# Reading a nanobody interface on D-alanyl-D-alanine dipeptidase

The target is a D-alanyl-D-alanine dipeptidase from Fastidiosibacteraceae: MHSEFIELAQSDPMRWDIKYSYDDNIVGRRIAGYYANKCLMAKVCYAALQQVVQRVAKHNLSLLIWDAYRPTKAVDDFWQWAQDTHDNHMQRQYYPNLSKADLFGQGYFNKTSNHCSGSTVDLTLIDQQGQTLDMGTIFDYMDPLSHPDNREVSKEAITNRTLLRQEMLNAGFEPIATEWWHFRLIDEPFANQMFDFDIV

The starting binder is a nanobody of 118 residues: EVQLVESGGGVVQPGGSLRLSCAASGFTDTDPLMYWYRQAAGIERELIATIFRNGATYYVDSVKGRFTISRDNSENTMYLQMNSLRAEDTGLYYCARVDVYPGPKRYWGQGTLVTVSS

In silico complex, binder last:
Amino acid sequence: MHSEFIELAQSDPMRWDIKYSYDDNIVGRRIAGYYANKCLMAKVCYAALQQVVQRVAKHNLSLLIWDAYRPTKAVDDFWQWAQDTHDNHMQRQYYPNLSKADLFGQGYFNKTSNHCSGSTVDLTLIDQQGQTLDMGTIFDYMDPLSHPDNREVSKEAITNRTLLRQEMLNAGFEPIATEWWHFRLIDEPFANQMFDFDIV
Amino acid sequence: EVQLVESGGGVVQPGGSLRLSCAASGFTDTDPLMYWYRQAAGIERELIATIFRNGATYYVDSVKGRFTISRDNSENTMYLQMNSLRAEDTGLYYCARVDVYPGPKRYWGQGTLVTVSS
């Protein structure tokens, strides 16, 4: 692990459950490089997320992180998975209206990922009981319904997405047009570096 | 017109100190995110310090304990106090500012040169 990266402790106020380390995800299996359920990120990304934790705590909320640092071998694994046109067993749950070619062709997945630089996160809001707020779609639901600006989801989901986005922006993260859960630190320490150390 | 202007760079001996300033003008957002970056010859610009809206600070390990970021919002000015300077601190120092409303937009200064040499 790079010296400017941190592993989140299990006692950390923000919760994490790294979906690509096991089978409950859009691919339906562990992804290469995710050999432990551990949340790693650049230290400055963690410092920015601590600002979000402090602000959402005033609403009796906290964070749940689904992905953070992603090894480049994981992106290669997603690419190989996309080329296997016979592996669609998770389609109904995660991309019912798209082919695997559409996932890459419409920008939901790319041959490179900002996650590999260590300061991009996928996350949601949770309540005091650890329950996720209604955000309108699940993590990695690849559909226009998951676009941050979608107005067809419930009023509650729009409110919750707006709160998450506002607090992430206030801490120096920027959103992406296609995924309400995805945020990139605007001022990244490793913006032009892609890391490939394993999560072990 | 918006401007960020760095000043306070110069030549200093190892172990010495410098104080950099970043004066902001023309901005409408009064509570921005502020950063210091540095760029050594032949390498990419690196983030070295962050000051958040609540005044909390972050430093990369290579400068932690030696550098202090601060700001004076009444003067629209950010500072970097650099102590115990080393040859490897030589480089062009940039301030950066992010205004988040109506959407995130990043601004850079032109940089101020710091040379640490005996």

All structures and changes in binding described here are predictions, not measurements. Residues are numbered sequentially along each chain, without an antibody numbering scheme.

The site includes two helical stretches of the target, K43 to Q54 and Q166 to A171, a short strand at F173 and E174, and loops carrying E4 and I186 to N192.

The binder's CDR2 meets the first helix through F52, N54 and Y58, while its CDR3 rests on target L169 and I186. Binder Y35, Y37 and R106 converge on target D187. The framework also reaches target K43 and E4 through D61, and target N192 through E44.

Each mutant is built on and compared with the baseline, the best design so far. Replacements are always in the binder.

## 1. Y58->W

The calculation disfavors Y58->W. This CDR2 tyrosine lies against target K43, V44 and A47 and hydrogen-bonds to E4. Tryptophan is still aromatic, but it is bulkier and lacks the hydroxyl. A poorer fit is only an inference, since the mutant cannot be placed reliably on the target.

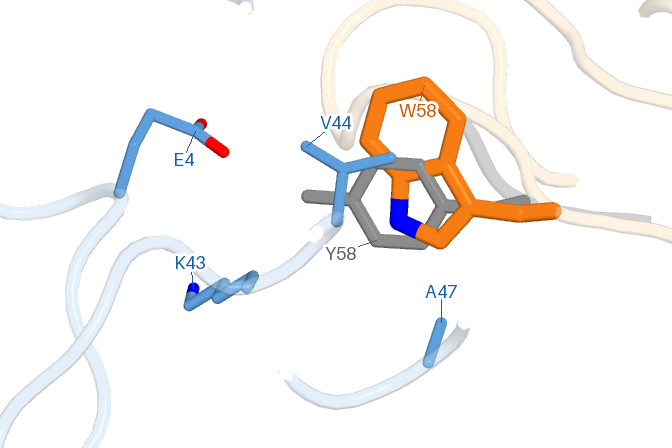
Y58->W, with the old side chain in gray, the new one in orange, and target E4, K43, V44 and A47 in blue. Here and below, any dashes link polar atoms that lie close in one sampled model; the discussion ignores those that don't recur across predictions.

## 2. T50->Y

T50->Y is strongly disfavored. The small CDR2 threonine only grazes target V44, and with tyrosine the model finds no convincing complex. There may be no room for a ring here: a light contact need not mean an empty pocket.

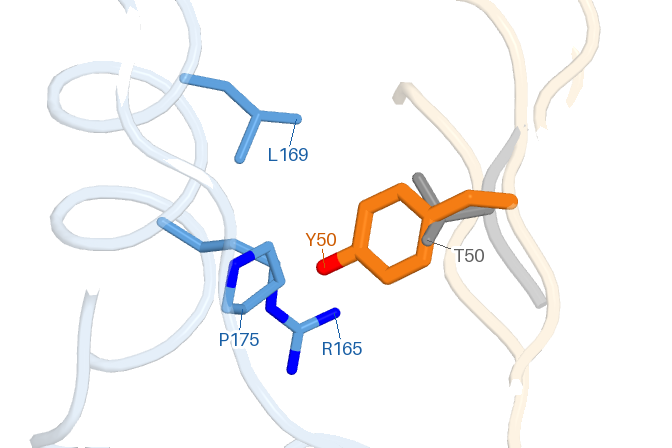
T50->Y with target R165, L169 and P175, the baseline superposed on the mutant.

## 3. D99->T

The calculation comes down heavily against D99->T. This CDR3 aspartate has no lasting contact with the target, yet the mutant's placement becomes uncertain. The contacts do not explain this, though the aspartate might help shape its own loop.

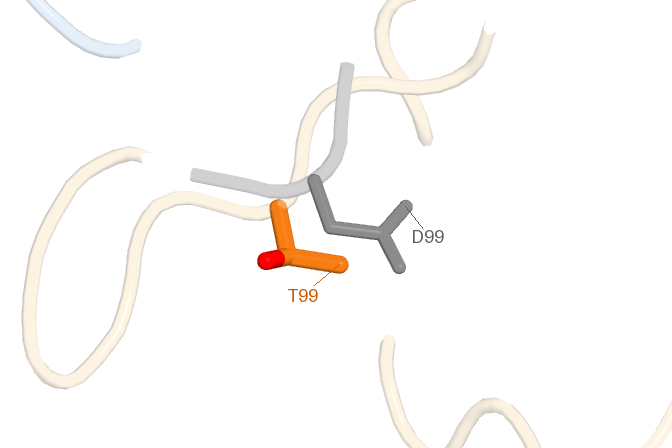
D99->T, with no target residue near enough to draw.

## 4. Y35->K

Y35->K is disfavored by a wide margin. The CDR1 tyrosine both presses against target D187 and hydrogen-bonds to it. Lysine could in principle form a salt bridge with that aspartate, but no dependable pose emerges. A flexible, charged chain seems a poor substitute for a rigid ring that holds its hydroxyl in place.

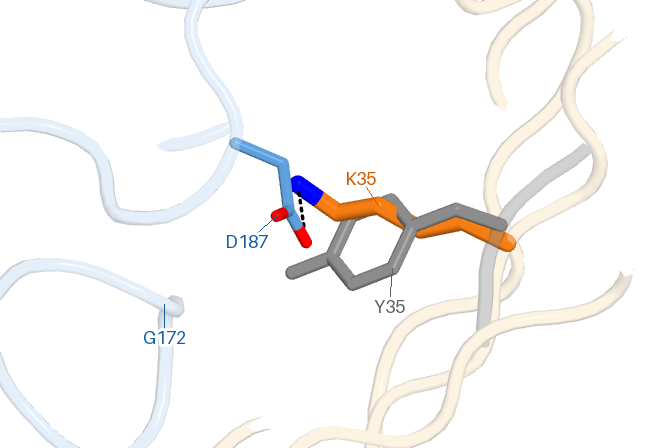
Y35->K beside target G172 and D187.

## 5. Y35->R

Y35->R is also strongly disfavored. Arginine often pairs well with carboxylates, but giving up the tyrosine's contact with target D187 again leaves the complex ill-defined. Together, the two replacements suggest that shape and hydrogen-bond geometry matter more here than opposite charge.

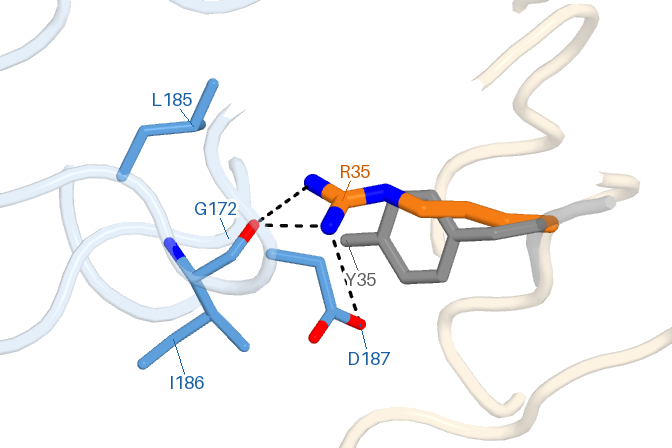
Y35->R with target G172, L185, I186 and D187.

## 6. Y58->V

Y58->V is disfavored, so the starting design remains the baseline. Valine cannot hydrogen-bond to target E4 and offers less surface to K43, V44 and A47, and the mutant has no well-defined pose. With both a larger and a smaller residue faring worse, tyrosine appears well sized for this patch.

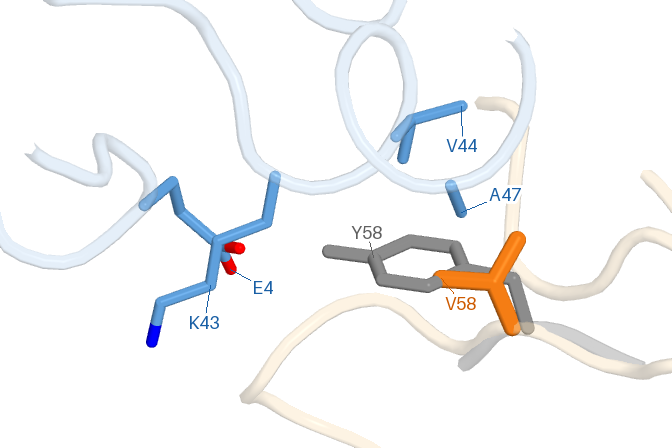
Y58->V with target E4, K43, V44 and A47.

## 7. D31->N/V98->L/K105->T

The calculation strongly favors D31->N/V98->L/K105->T, which becomes the baseline. In CDR3, V98 touches only target I186, whereas the longer L98 also reaches G172. Glycine has no side chain, so it can leave room for a partner's nonpolar group. Binder R106 also gains packing against target D187.

Binder positions 31 in CDR1 and 105 in CDR3 each lose a charge, but neither has a persistent target contact before or after. Fuller packing by leucine is a plausible explanation, although the gain cannot be assigned to any one replacement.

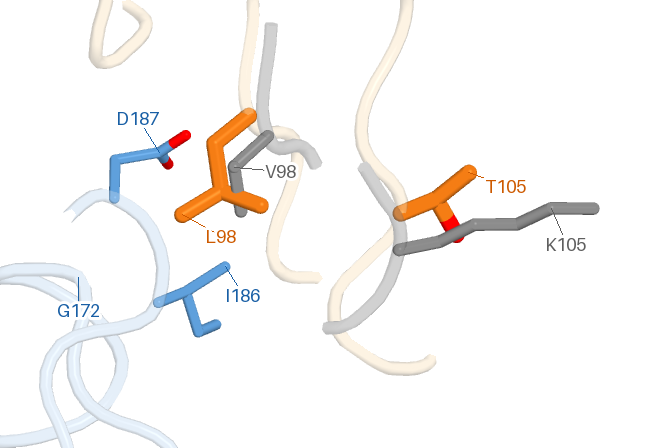
V98->L and K105->T with target G172, I186 and D187.

## 8. Y35->R/F52->T/R53->L

Against the new baseline, Y35->R/F52->T/R53->L is heavily disfavored. Three contacts are at stake: binder Y35 with target D187, binder F52 with target A47, A48 and Q51, and a hydrogen bond from R53 in CDR2 to the backbone of target N170. The mutant yields no trustworthy pose. Y35->R is costly alone in the starting design, but the shares cannot be separated here.

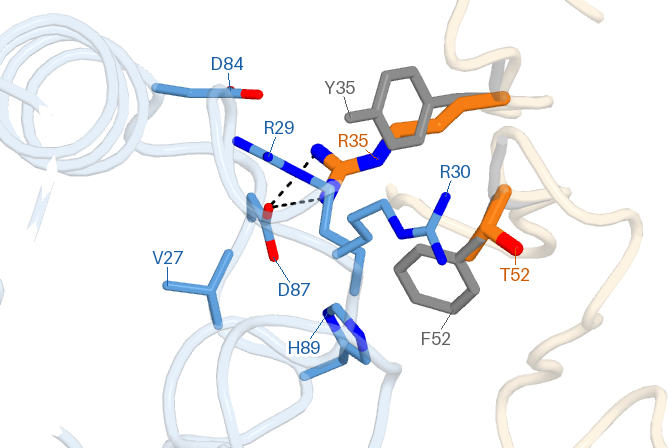
F52->T and Y35->R with target V27, R29, R30, D84, D87 and H89, the baseline overlaid on the mutant.

## 9. R53->G

R53->G is sharply disfavored by the calculation. Glycine removes the side chain that reaches the backbone of target N170, and it makes CDR2 more flexible. Either effect could explain why the binder no longer has a clear position.

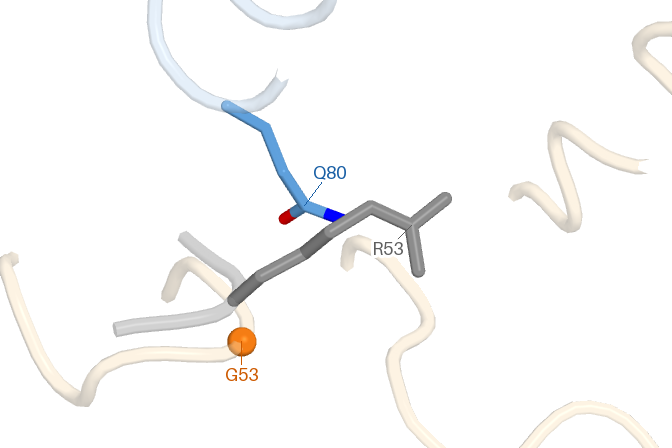
R53->G with target Q80, the baseline superposed on the mutant.

## 10. F52->L

The calculation disfavors F52->L. The CDR2 phenylalanine covers target A47, A48 and Q51, where two small alanines let a flat ring approach the helix. The mutant adopts a different pose, in which leucine merely brushes target L169, E174 and I186. Hydrophobic character alone is apparently not enough to preserve the original arrangement.

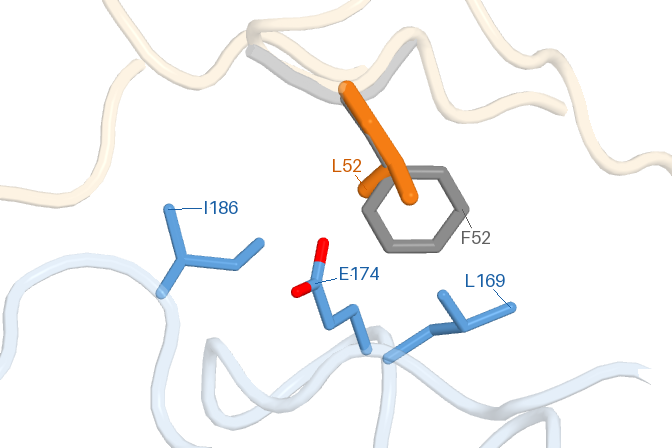
F52->L with target L169, E174 and I186, the baseline overlaid on the mutant.

## 11. F52->I/R53->L/Y101->Q

F52->I/R53->L/Y101->Q is strongly disfavored. CDR2 loses both its ring against target A47, A48 and Q51 and its hydrogen-bond donor to target N170, and the predicted complex is unreliable. Those losses are the likeliest causes, since Y101 in CDR3 has no consistent target contact in the baseline, but its replacement may matter too.

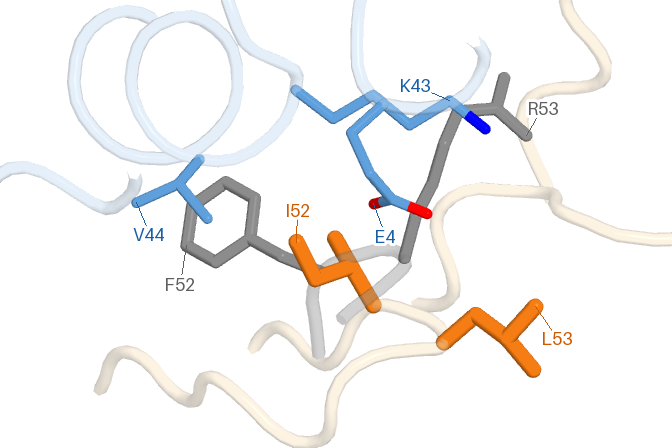
F52->I and R53->L with target E4, K43 and V44, the baseline aligned to the mutant.

## 12. F52->Y

F52->Y adds just a hydroxyl, yet the calculation disfavors it strongly. No credible pose survives. The largely nonpolar patch around target A47 and A48 may offer the hydroxyl neither room nor a partner. Alongside the leucine result, this points to a preference for an unsubstituted aromatic ring.

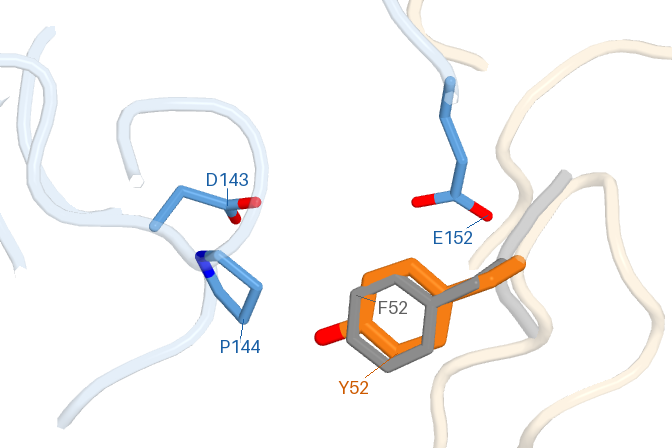
F52->Y with target D143, P144 and E152, the baseline superposed on the mutant.

## 13. P32->D/M34->V/A56->G

P32->D/M34->V/A56->G is disfavored by a large margin. P32 and M34 in CDR1 make no sustained target contact, and A56 in CDR2 only skims target Q51, so the contacts do not explain the mutant's uncertain placement. Losing a proline and adding a glycine could loosen the loops, while V34 could alter the nanobody's internal packing.

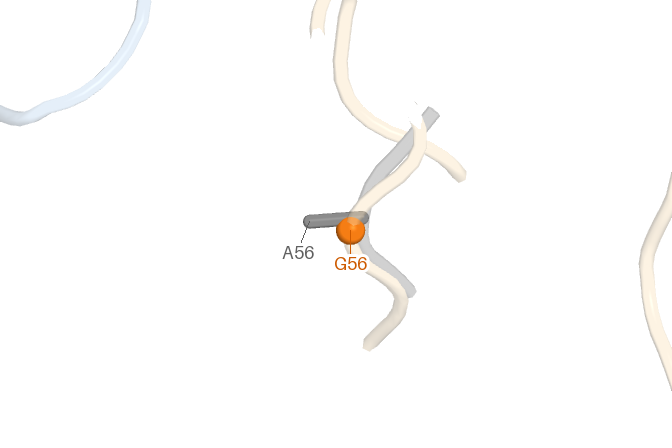
A56->G, with the baseline overlaid on the mutant and no target residue close enough to show.

## 14. R53->N

The calculation strongly disfavors R53->N. Asparagine can donate hydrogen bonds, but it is neutral and much shorter than the arginine that reaches target N170. As with glycine, the model cannot settle on a pose, which suggests that this position needs arginine's length, its charge or both.

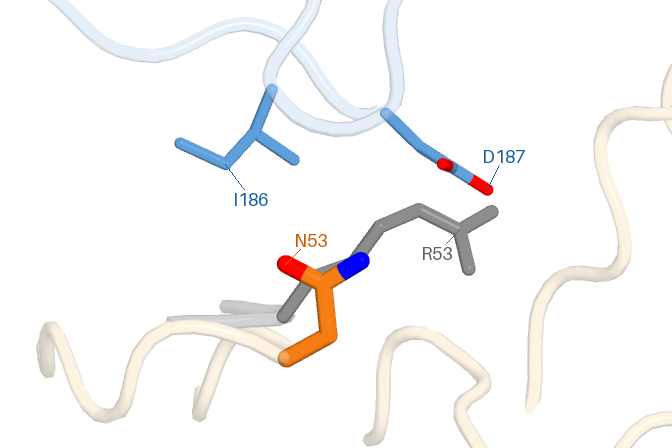
R53->N with target I186 and D187, the baseline aligned to the mutant.

## 15. P104->L

P104->L is favored by the calculation and joins the baseline. The CDR3 proline sits against target L169 and I186. Leucine keeps both contacts and adds target E174. Its branched side chain probably covers this hydrophobic patch more fully, though releasing proline's backbone constraint may also help.

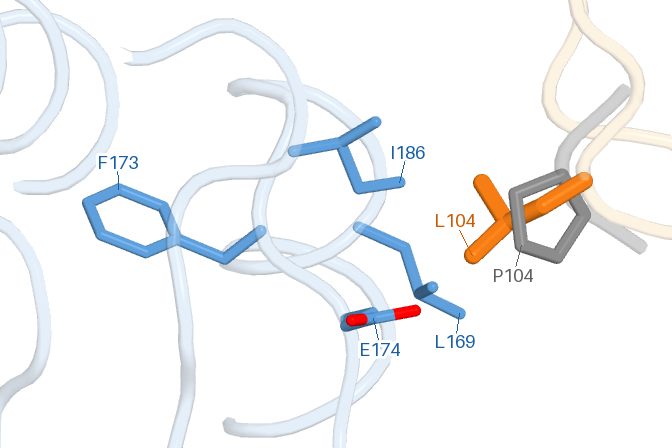
P104->L with target L169, F173, E174 and I186.

## 16. M34->V/Y101->F/L104->P

M34->V/Y101->F/L104->P is heavily disfavored, and the baseline stands. Restoring proline removes the leucine that reaches target E174. Binder Y101, now in light contact with target Q166 and N170, loses its hydroxyl, while binder M34 has no regular target contact to lose. The mutant's pose is too uncertain to interpret. Undoing a favored replacement probably contributes, but the other two are never tested alone.

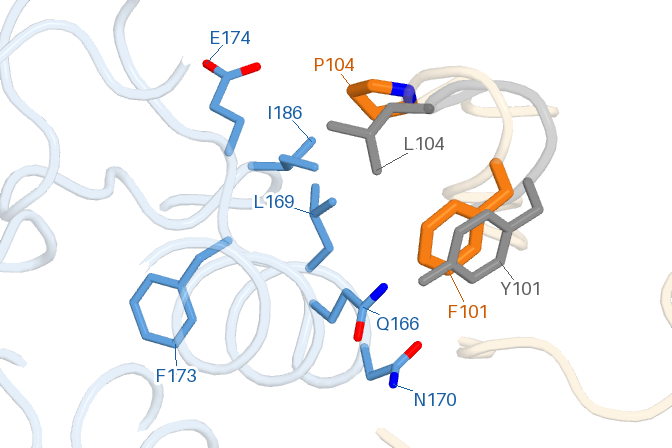
L104->P and Y101->F with target Q166, L169, N170, F173, E174 and I186.

## The resulting design

The best design of the series carries D31->N/V98->L/P104->L/K105->T. The calculation strongly favors it over the start and predicts its interface with confidence.

Its sequence is: EVQLVESGGGVVQPGGSLRLSCAASGFTDTNPLMYWYRQAAGIERELIATIFRNGATYYVDSVKGRFTISRDNSENTMYLQMNSLRAEDTGLYYCARLDVYPGLTRYWGQGTLVTVSS

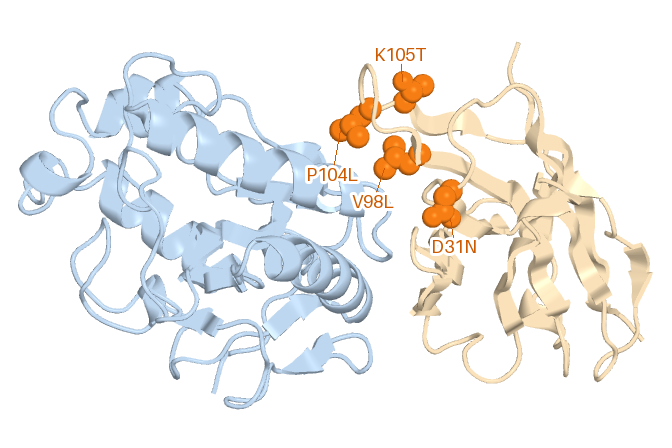
The whole final complex, with the target in pale blue, the binder in pale orange and the side chains that differ from the start as orange spheres.

## What this target wants from a binder

Around target L169 and I186, the predictions favor nonpolar side chains from CDR3: L98, V100 and L104. Leucine at 104 is supported by a single replacement, while leucine at 98 is supported only in combination with binder N31 and T105.

At target D187, the favored arrangement has hydrogen bonds from binder Y35 and Y37 and a salt bridge from R106. Along the target helix from K43 to Q54, the predictions prefer phenylalanine at binder position 52 and tyrosine at 58, which in the final model retains packing but not its hydrogen bond to target E4. They also prefer arginine at 53, reaching the backbone of target N170. Binder L33, E44, L47, N54 and D61 complete the interface, though none is varied here.

The replacements to avoid, according to the predictions, are a positive charge at binder position 35, a bulky ring at 50, leucine or tyrosine at 52, a short residue at 53, and tryptophan or valine at 58. They also favor keeping binder D99, a reminder that a residue without a lasting target contact is not necessarily free to change.